The target is a RanBD1 domain-containing protein from Agaricomycetes.

Target sequence: MRVKKRQINPAYKVDTTTVVLTGEEDEETIHQVLGKLYVLLLPQNKWTERGTGQLRLNVRRFGGGGARLLMRKEAVLTVILDVTLFPGMKCFLAQDPRYIRFNAIEEGVTIHYSLRW

Starting antibody Fv, with the heavy chain (HC) and light chain (LC) each numbered sequentially: VH: QVQLVQSGGEVKKPGASVKVSCKASGYTDDFAFYSWVRQAPGQGLEWMGWIYPLSGTTNYEQKFQGRVTMTTDTSTGTAYMELRSLTSDDTAVYYCARTGFESDDPHNDGLLTVWGQGTTVTVSS VL: DIQLTQSPDSLAVSLGERATINCKSSQSLYDSDNKINYLAWYQQKPGQPPKLLIYWASKRASGVPDRFSGSGSGTDFTLTISSLQAEDVAVYYCQQSYNGIYTFGGGTKVDIK

This is the structural model for those sequences.
Amino acid sequence: MRVKKRQINPAYKVDTTTVVLTGEEDEETIHQVLGKLYVLLLPQNKWTERGTGQLRLNVRRFGGGGARLLMRKEAVLTVILDVTLFPGMKCFLAQDPRYIRFNAIEEGVTIHYSLRW
Amino acid sequence: QVQLVQSGGEVKKPGASVKVSCKASGYTDDFAFYSWVRQAPGQGLEWMGWIYPLSGTTNYEQKFQGRVTMTTDTSTGTAYMELRSLTSDDTAVYYCARTGFESDDPHNDGLLTVWGQGTTVTVSS
Amino acid sequence: DIQLTQSPDSLAVSLGERATINCKSSQSLYDSDNKINYLAWYQQKPGQPPKLLIYWASKRASGVPDRFSGSGSGTDFTLTISSLQAEDVAVYYCQQSYNGIYTFGGGTKVDIK
Repeated sequence: MRVKKRQINPAYKVDTTTVVLTGEEDEETIHQVLGKLYVLLLPQNKWTERGTGQLRLNVRRFGGGGARLLMRKEAVLTVILDVTLFPGMKCFLAQDPRYIRFNAIEEGVTIHYSLRW
Repeated sequence: QVQLVQSGGEVKKPGASVKVSCKASGYTDDFAFYSWVRQAPGQGLEWMGWIYPLSGTTNYEQKFQGRVTMTTDTSTGTAYMELRSLTSDDTAVYYCARTGFESDDPHNDGLLTVWGQGTTVTVSS
Repeated sequence: DIQLTQSPDSLAVSLGERATINCKSSQSLYDSDNKINYLAWYQQKPGQPPKLLIYWASKRASGVPDRFSGSGSGTDFTLTISSLQAEDVAVYYCQQSYNGIYTFGGGTKVDIK
């Protein structure tokens, strides 16, 4: 999605463009939803708000499939969620349809998330 | 909505163990915390601990650490509490409890809105 | 651990009069990040499990009559029954869920005078 400045030959010049690489250039977003992300702190059993933004379900275009959940904070676009889908991952729609809970494994530790949309 | 049905009452001798079951029916999930709370005859409520079924993480009140084990079987929607080395002081009604639809707001996980009917455990010497 | 002290241990109140129950915590139950007091009130009638009345110190649970209200913040909390009814005869407990170890108060028995 970006073009770095480069000079290919003298007879042909390409306008320079500042391109922000997101790391999603080889991925397709197949679903997205705006929401607020919470992380559970154990054993305190407390939820901490991590931010609001678009939750994206991204799949790789090439090479073996693979999918991840990616979320960036609104405005500043800081990554607040980046988790690869795995077998045994649990995702649970609450009775209040505005909430979903799911888990991820990050560096060998299970992290528990809640999303409000 | 979710309902909790507990196993039947038990009579135990001092030194024995008891394992109480709590089966969730209706809307069930692995994301609710299950607490165990006991009440001795004529006494107040005493929280024993909770288990978070999704991770198996437990947190026990200090007086029960070393004597209590809380587990879940997510395939059946059943929570268990085992209390070991029983004395007559352990004679009580034992409740399981969790959040109902209020648990959908993550800040409500500590609320006990759904209770089992209670299981009477009598420890007689 | 956080200790909860309820007062009084018991009270008798005439029908239609106000009942006031206090709960004092040994530590603040206010979380400034979430802006929540992690204090709840439960009602228990004879032979029944407890029933949630109030959460976050002051919010009524679904289906709880308007005569029940909670107030307070930090370490000092109050449950008020503004006009006591016969069906309000019960034992009332405060409960904290601040730090992953839950604690109940000792209970307050409310009777008709």

All structures here are computer models, and all effects on binding are predicted from them rather than measured.

The first mutant, HC Y27N, is classed as affinity-neutral in the prediction. HC Tyr27 lies against target Phe92, Ala94 and Gln95 and hydrogen-bonds to the backbone of target Leu93. The smaller asparagine only grazes Phe92 and Gln95, so the ring's contacts seem dispensable. The starting design remains the incumbent.

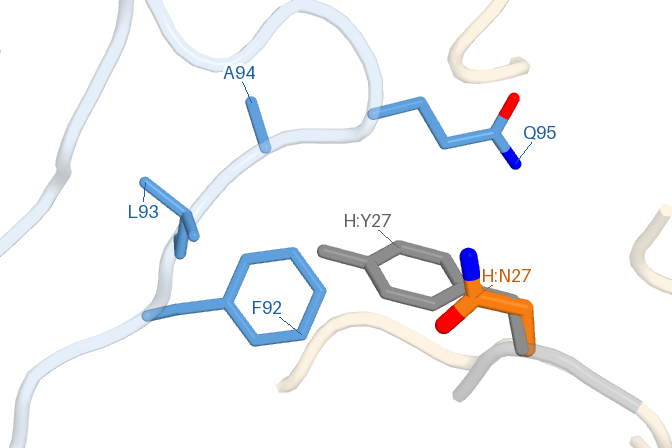
HC Y27N, with the old side chain gray, the new one orange, and target Phe92, Leu93, Ala94 and Gln95 blue. Each close-up shows one of several predicted models, with close polar atoms joined by dashes; a bond that most other predictions lack is treated as absent in the text.

With HC Y52N, HC D104V and LC Y98E, the Fv is predicted to be a far poorer binder than the incumbent. Originally, HC Tyr52 meets target Leu40 and His112, HC Asp104 hydrogen-bonds to the target backbone at Gln95 and Asp96, and the LC Tyr98 backbone bonds to target Lys46. The mutant cannot be placed reliably, so its contacts are unknown and no single swap can be blamed.

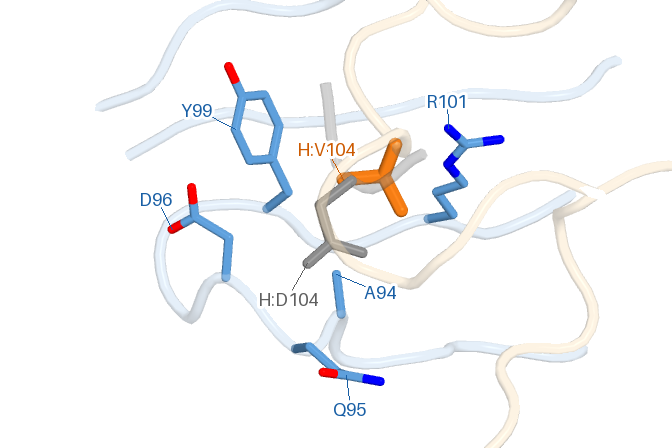
HC D104V, overlaid on the incumbent's pose, with target Ala94, Gln95, Asp96, Tyr99 and Arg101.

The expected effect of HC F31I is that binding gets neither stronger nor weaker. Isoleucine keeps the phenylalanine's contacts with target Phe92 and Arg101, including the backbone hydrogen bond, and trades target Lys90 and Phe102 for Ala94. Next door, HC Asp30 loses its salt bridge to Lys90. A smaller hydrophobic residue apparently suffices, but the swap is not kept.

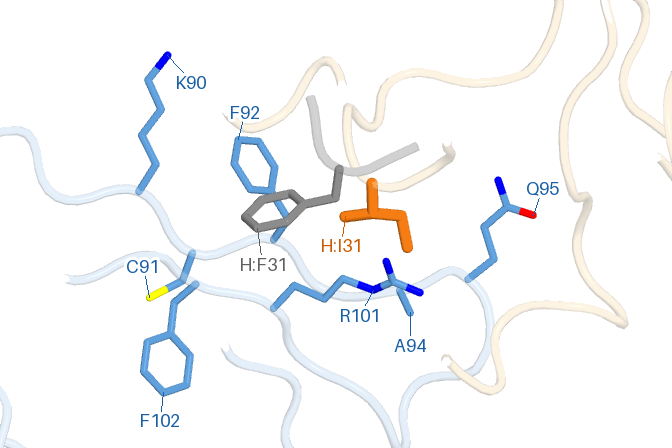
HC F31I among target residues including Lys90, Phe92, Ala94, Arg101 and Phe102.

By the model's reckoning, the mutant with HC D104E and HC H107M is about as good a binder as the incumbent. The longer glutamate lets go of the target around Asp96. Methionine keeps the histidine's contacts with target Tyr38 and Trp47 and adds Tyr99 and Ser114, while HC Pro106 loses its hold on the first two. Gains and losses may cancel, and the incumbent stays.

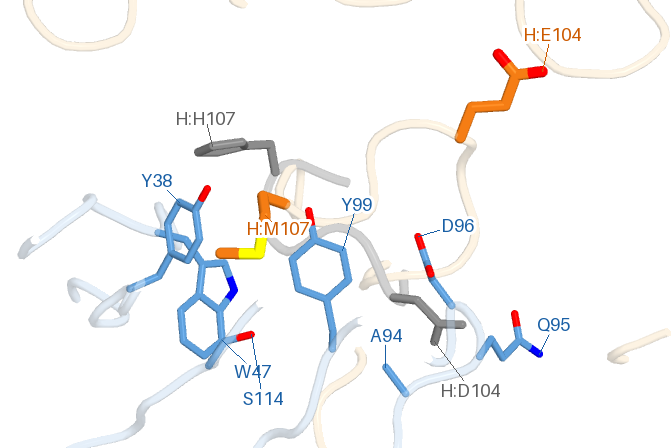
HC H107M and D104E with target residues including Tyr38, Trp47, Asp96, Tyr99 and Ser114.

The mutant with LC D31I and LC Y98F is expected to bind less tightly than the incumbent. LC position 98 keeps its backbone hydrogen bond to target Lys46, which needs no tyrosine hydroxyl. LC Ile31 still touches that lysine but cannot replace the aspartate's salt bridge. The lost charge pairing is the likelier cause, though the swaps are not separated.

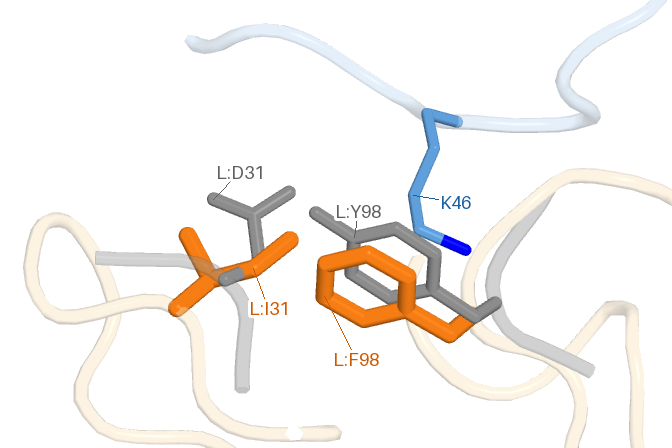
LC Y98F and D31I beside target Lys46.

Pairing HC Y27N with LC Y98A gives a mutant predicted to be affinity-neutral. HC Asn27 again gives up the tyrosine's contacts and only brushes target Phe92, and LC Ala98 loses the backbone bond to target Lys46. HC Phe31 picks up target Cys91. Neither tyrosine looks essential, and the starting design stays in place.

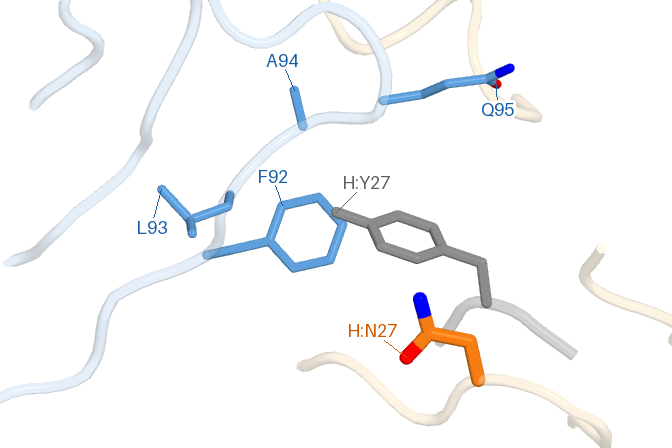
HC Y27N near target Phe92, Leu93, Ala94 and Gln95.

With HC G110N, the Fv is predicted to be a better binder, and it becomes the incumbent. The contacts don't explain this. Glycine and asparagine both just skim target Asn45, while HC Phe31 and LC Tyr98 lose their backbone bonds to target Arg101 and Lys46, respectively. Replacing a flexible glycine might steady CDR-H3, but that is conjecture.

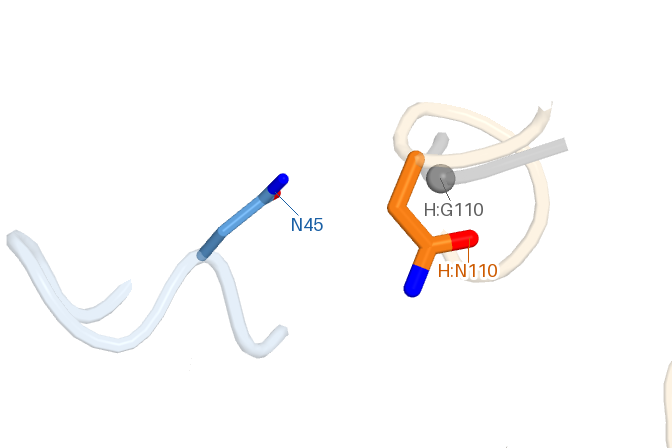
HC G110N beside target Asn45.

The computed effect of HC T57V with HC H107M is that binding stays about the same. Valine has nearly the shape of threonine and rests on target Leu42 as before, which suggests the hydroxyl matters little. Methionine keeps target Trp47 and adds target Tyr38, while HC Tyr52 slips off Leu42. Neither swap is carried forward.

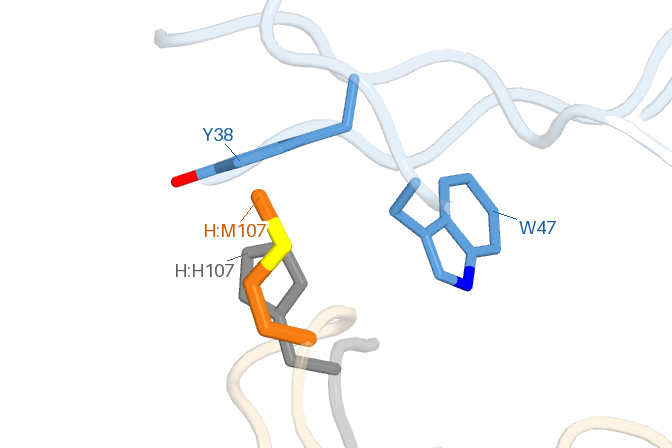
HC H107M with target Tyr38 and Trp47.

The model rates the combination of HC D29M, HC T57V and HC D109Y a weaker binder than the incumbent. HC Met29 loses a marginal contact with target Phe92, and HC Val57 still meets target Leu42. HC Asp109 has a salt bridge to target Arg101 and a hydrogen bond to target Trp47. Tyrosine touches both and hydrogen-bonds to the arginine, but offers no countercharge. That plausibly contributes to the drop, as may the loss of HC Pro106's backbone bond to Trp47.

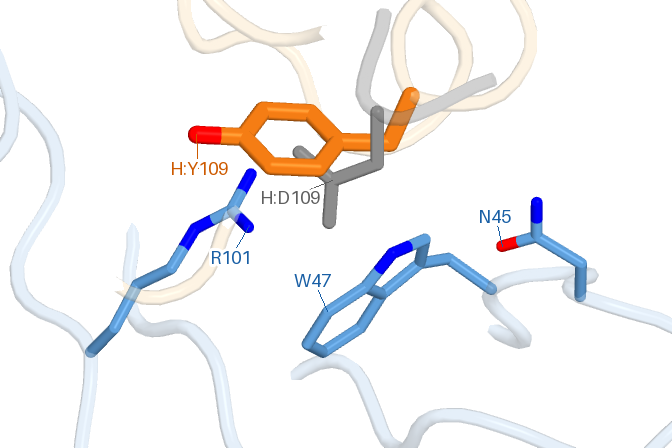
HC D109Y with target Asn45, Trp47 and Arg101.

The mutant with HC D29E, HC N59Q and LC N99D should, by prediction, bind more tightly, and all three swaps are kept. Where HC Asp29 only grazes target Phe92, the longer glutamate reaches target Lys90 and takes over the salt bridge from HC Asp30. HC Gln59 loosens the contact with target Pro43, and LC position 99 stays at the fringe near target Gln44. The relocated bridge may have better geometry, but the contacts show no clear net gain.

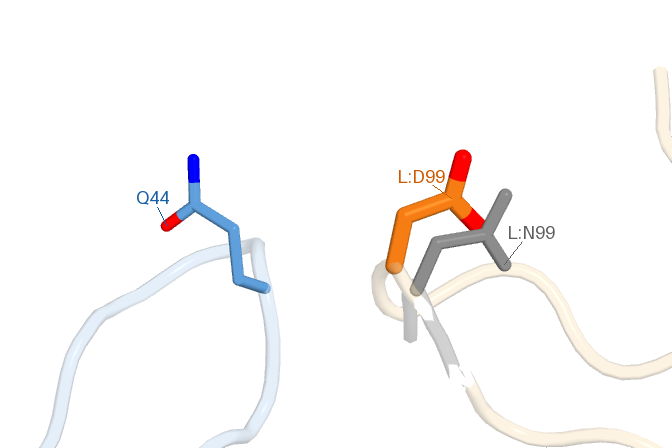
LC N99D beside target Gln44.

HC P106I with LC Y38G is classed by the model as strongly affinity-reducing. Isoleucine keeps the proline's contacts with target Tyr38, Trp47 and Tyr99 but loses Ser114. On the LC, glycine removes the ring that lies against target Lys46. HC Trp50 also parts from target Asn45. Either swap could loosen its loop, since proline restrains a backbone and glycine frees it, so the blame can't be divided.

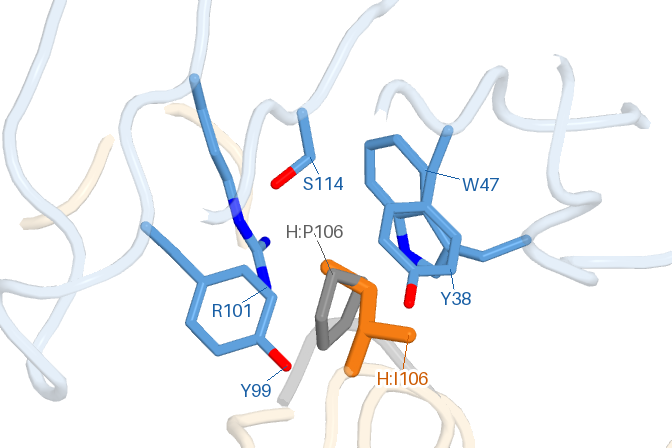
HC P106I with target Tyr38, Trp47, Tyr99, Arg101 and Ser114.

HC N110G, which restores the original glycine, gives a far poorer predicted binder than the incumbent. Contact with target Asn45 is minimal either way. Elsewhere, HC Glu29 loses its bridge to target Lys90 and HC Tyr52 leaves target Leu42, while HC Phe101 gains target Gln95. Single swaps in both directions now favor asparagine, probably through an indirect effect on loop shape.

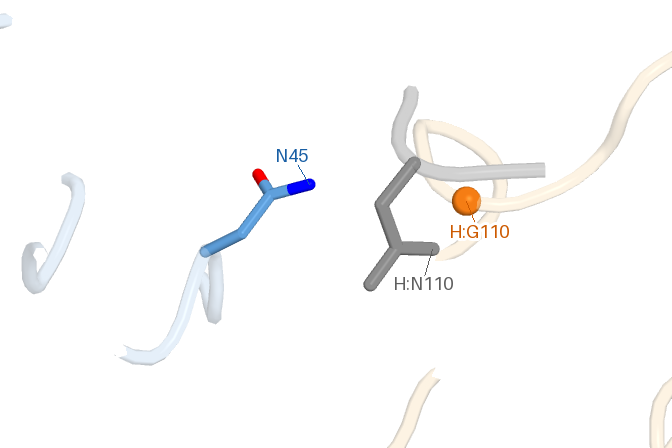
HC N110G beside target Asn45.

The expected effect of HC Y27L with HC D104H is that binding gets stronger, and this mutant becomes the incumbent. By now HC position 27 makes no stable contact as either residue. HC Asp104 touches target Ala94 but sits near the like charge of target Asp96. Histidine keeps Ala94 and the backbone bond to target Arg101, adds contact with target Phe92 and Asp96, and pairs its backbone with that of Asp96. Relief of repulsion is a reasonable inference, although the swap is not isolated. Meanwhile, HC Glu29 exchanges its salt bridge for contact with Phe92.

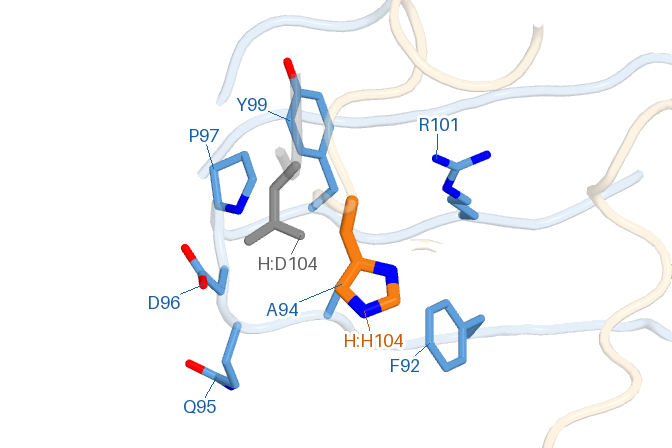
HC D104H with target residues including Phe92, Ala94, Asp96 and Arg101.

By the model's reckoning, HC F33L with LC D99A is a stronger binder, and both swaps join the incumbent. HC Phe33 covers target Leu40, Leu42 and Asn45, whereas leucine scarcely reaches Asn45. HC Tyr52 now lies against Asn45 and hydrogen-bonds to it, so the smaller residue may make room for a neighbor. LC position 99 only brushes target Gln44 before and after. The gain comes although LC Tyr38 and Tyr98 leave target Lys46 and HC His104 loses its packing against target Asp96.

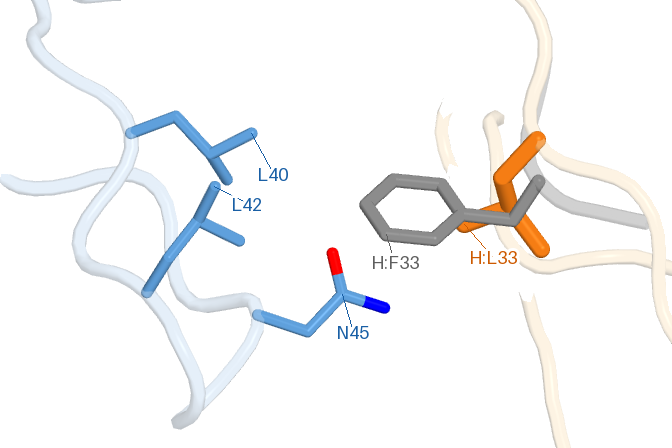
HC F33L with target Leu40, Leu42 and Asn45.

The HC Y52F mutant is expected to bind less tightly than the incumbent. The ring still meets target Leu40, Leu42 and His112, but without the hydroxyl it loses both contact and hydrogen bond with target Asn45. Bonds from HC Ser55 to target His112 and from HC His104 to target Asp96 also disappear. Since only the hydroxyl is removed, it appears to help seat the interface.

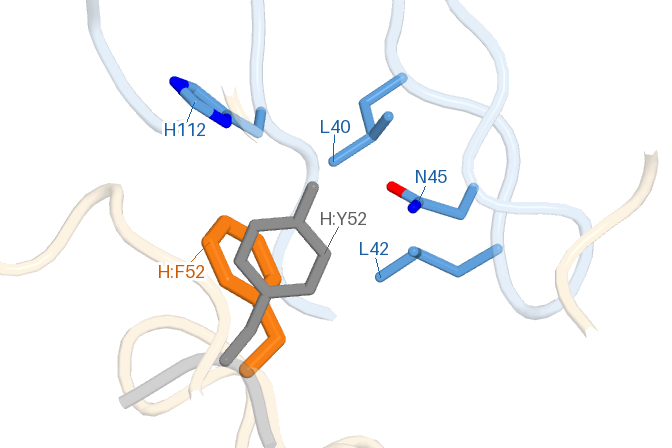
HC Y52F with target Leu40, Leu42, Asn45 and His112.

The best design overall carries HC Y27L, D29E, F33L, N59Q, D104H and G110N, plus LC N99A. It is predicted to bind far better than the start, with a confidently modelled interface.

Final sequence: VH: QVQLVQSGGEVKKPGASVKVSCKASGLTEDFALYSWVRQAPGQGLEWMGWIYPLSGTTQYEQKFQGRVTMTTDTSTGTAYMELRSLTSDDTAVYYCARTGFESHDPHNDNLLTVWGQGTTVTVSS VL: DIQLTQSPDSLAVSLGERATINCKSSQSLYDSDNKINYLAWYQQKPGQPPKLLIYWASKRASGVPDRFSGSGSGTDFTLTISSLQAEDVAVYYCQQSYAGIYTFGGGTKVDIK

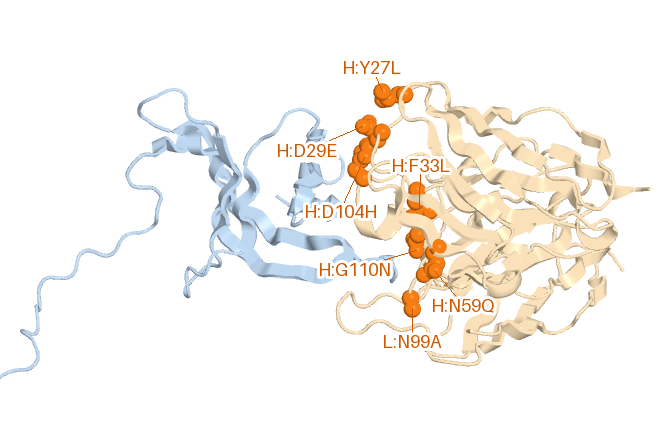
The final complex, with the target pale blue, the binder pale orange and side chains that differ from the start as orange spheres.

For this target, the predictions favor acidic partners for two basic residues: LC Asp31 and Asp33 for target Lys46, and HC Asp109 for target Arg101. They favor tyrosine at HC 52, with its ring on target Leu40 and Leu42 and its hydroxyl at Asn45. HC 31 covers target Phe92 about equally well as phenylalanine or isoleucine, and HC 110 prefers asparagine to glycine despite hardly touching the target. With less certainty, because they come from combined swaps, the predictions also favor histidine at HC 104, a smaller hydrophobic residue at HC 33, and proline at HC 106 against target Trp47 and Tyr99.

The predictions argue against exchanging the salt-bridging aspartates for uncharged bulk, removing the HC Tyr52 hydroxyl, and putting glycine at HC 110 or possibly LC 38. An acid close to target Asp96 is probably best avoided too.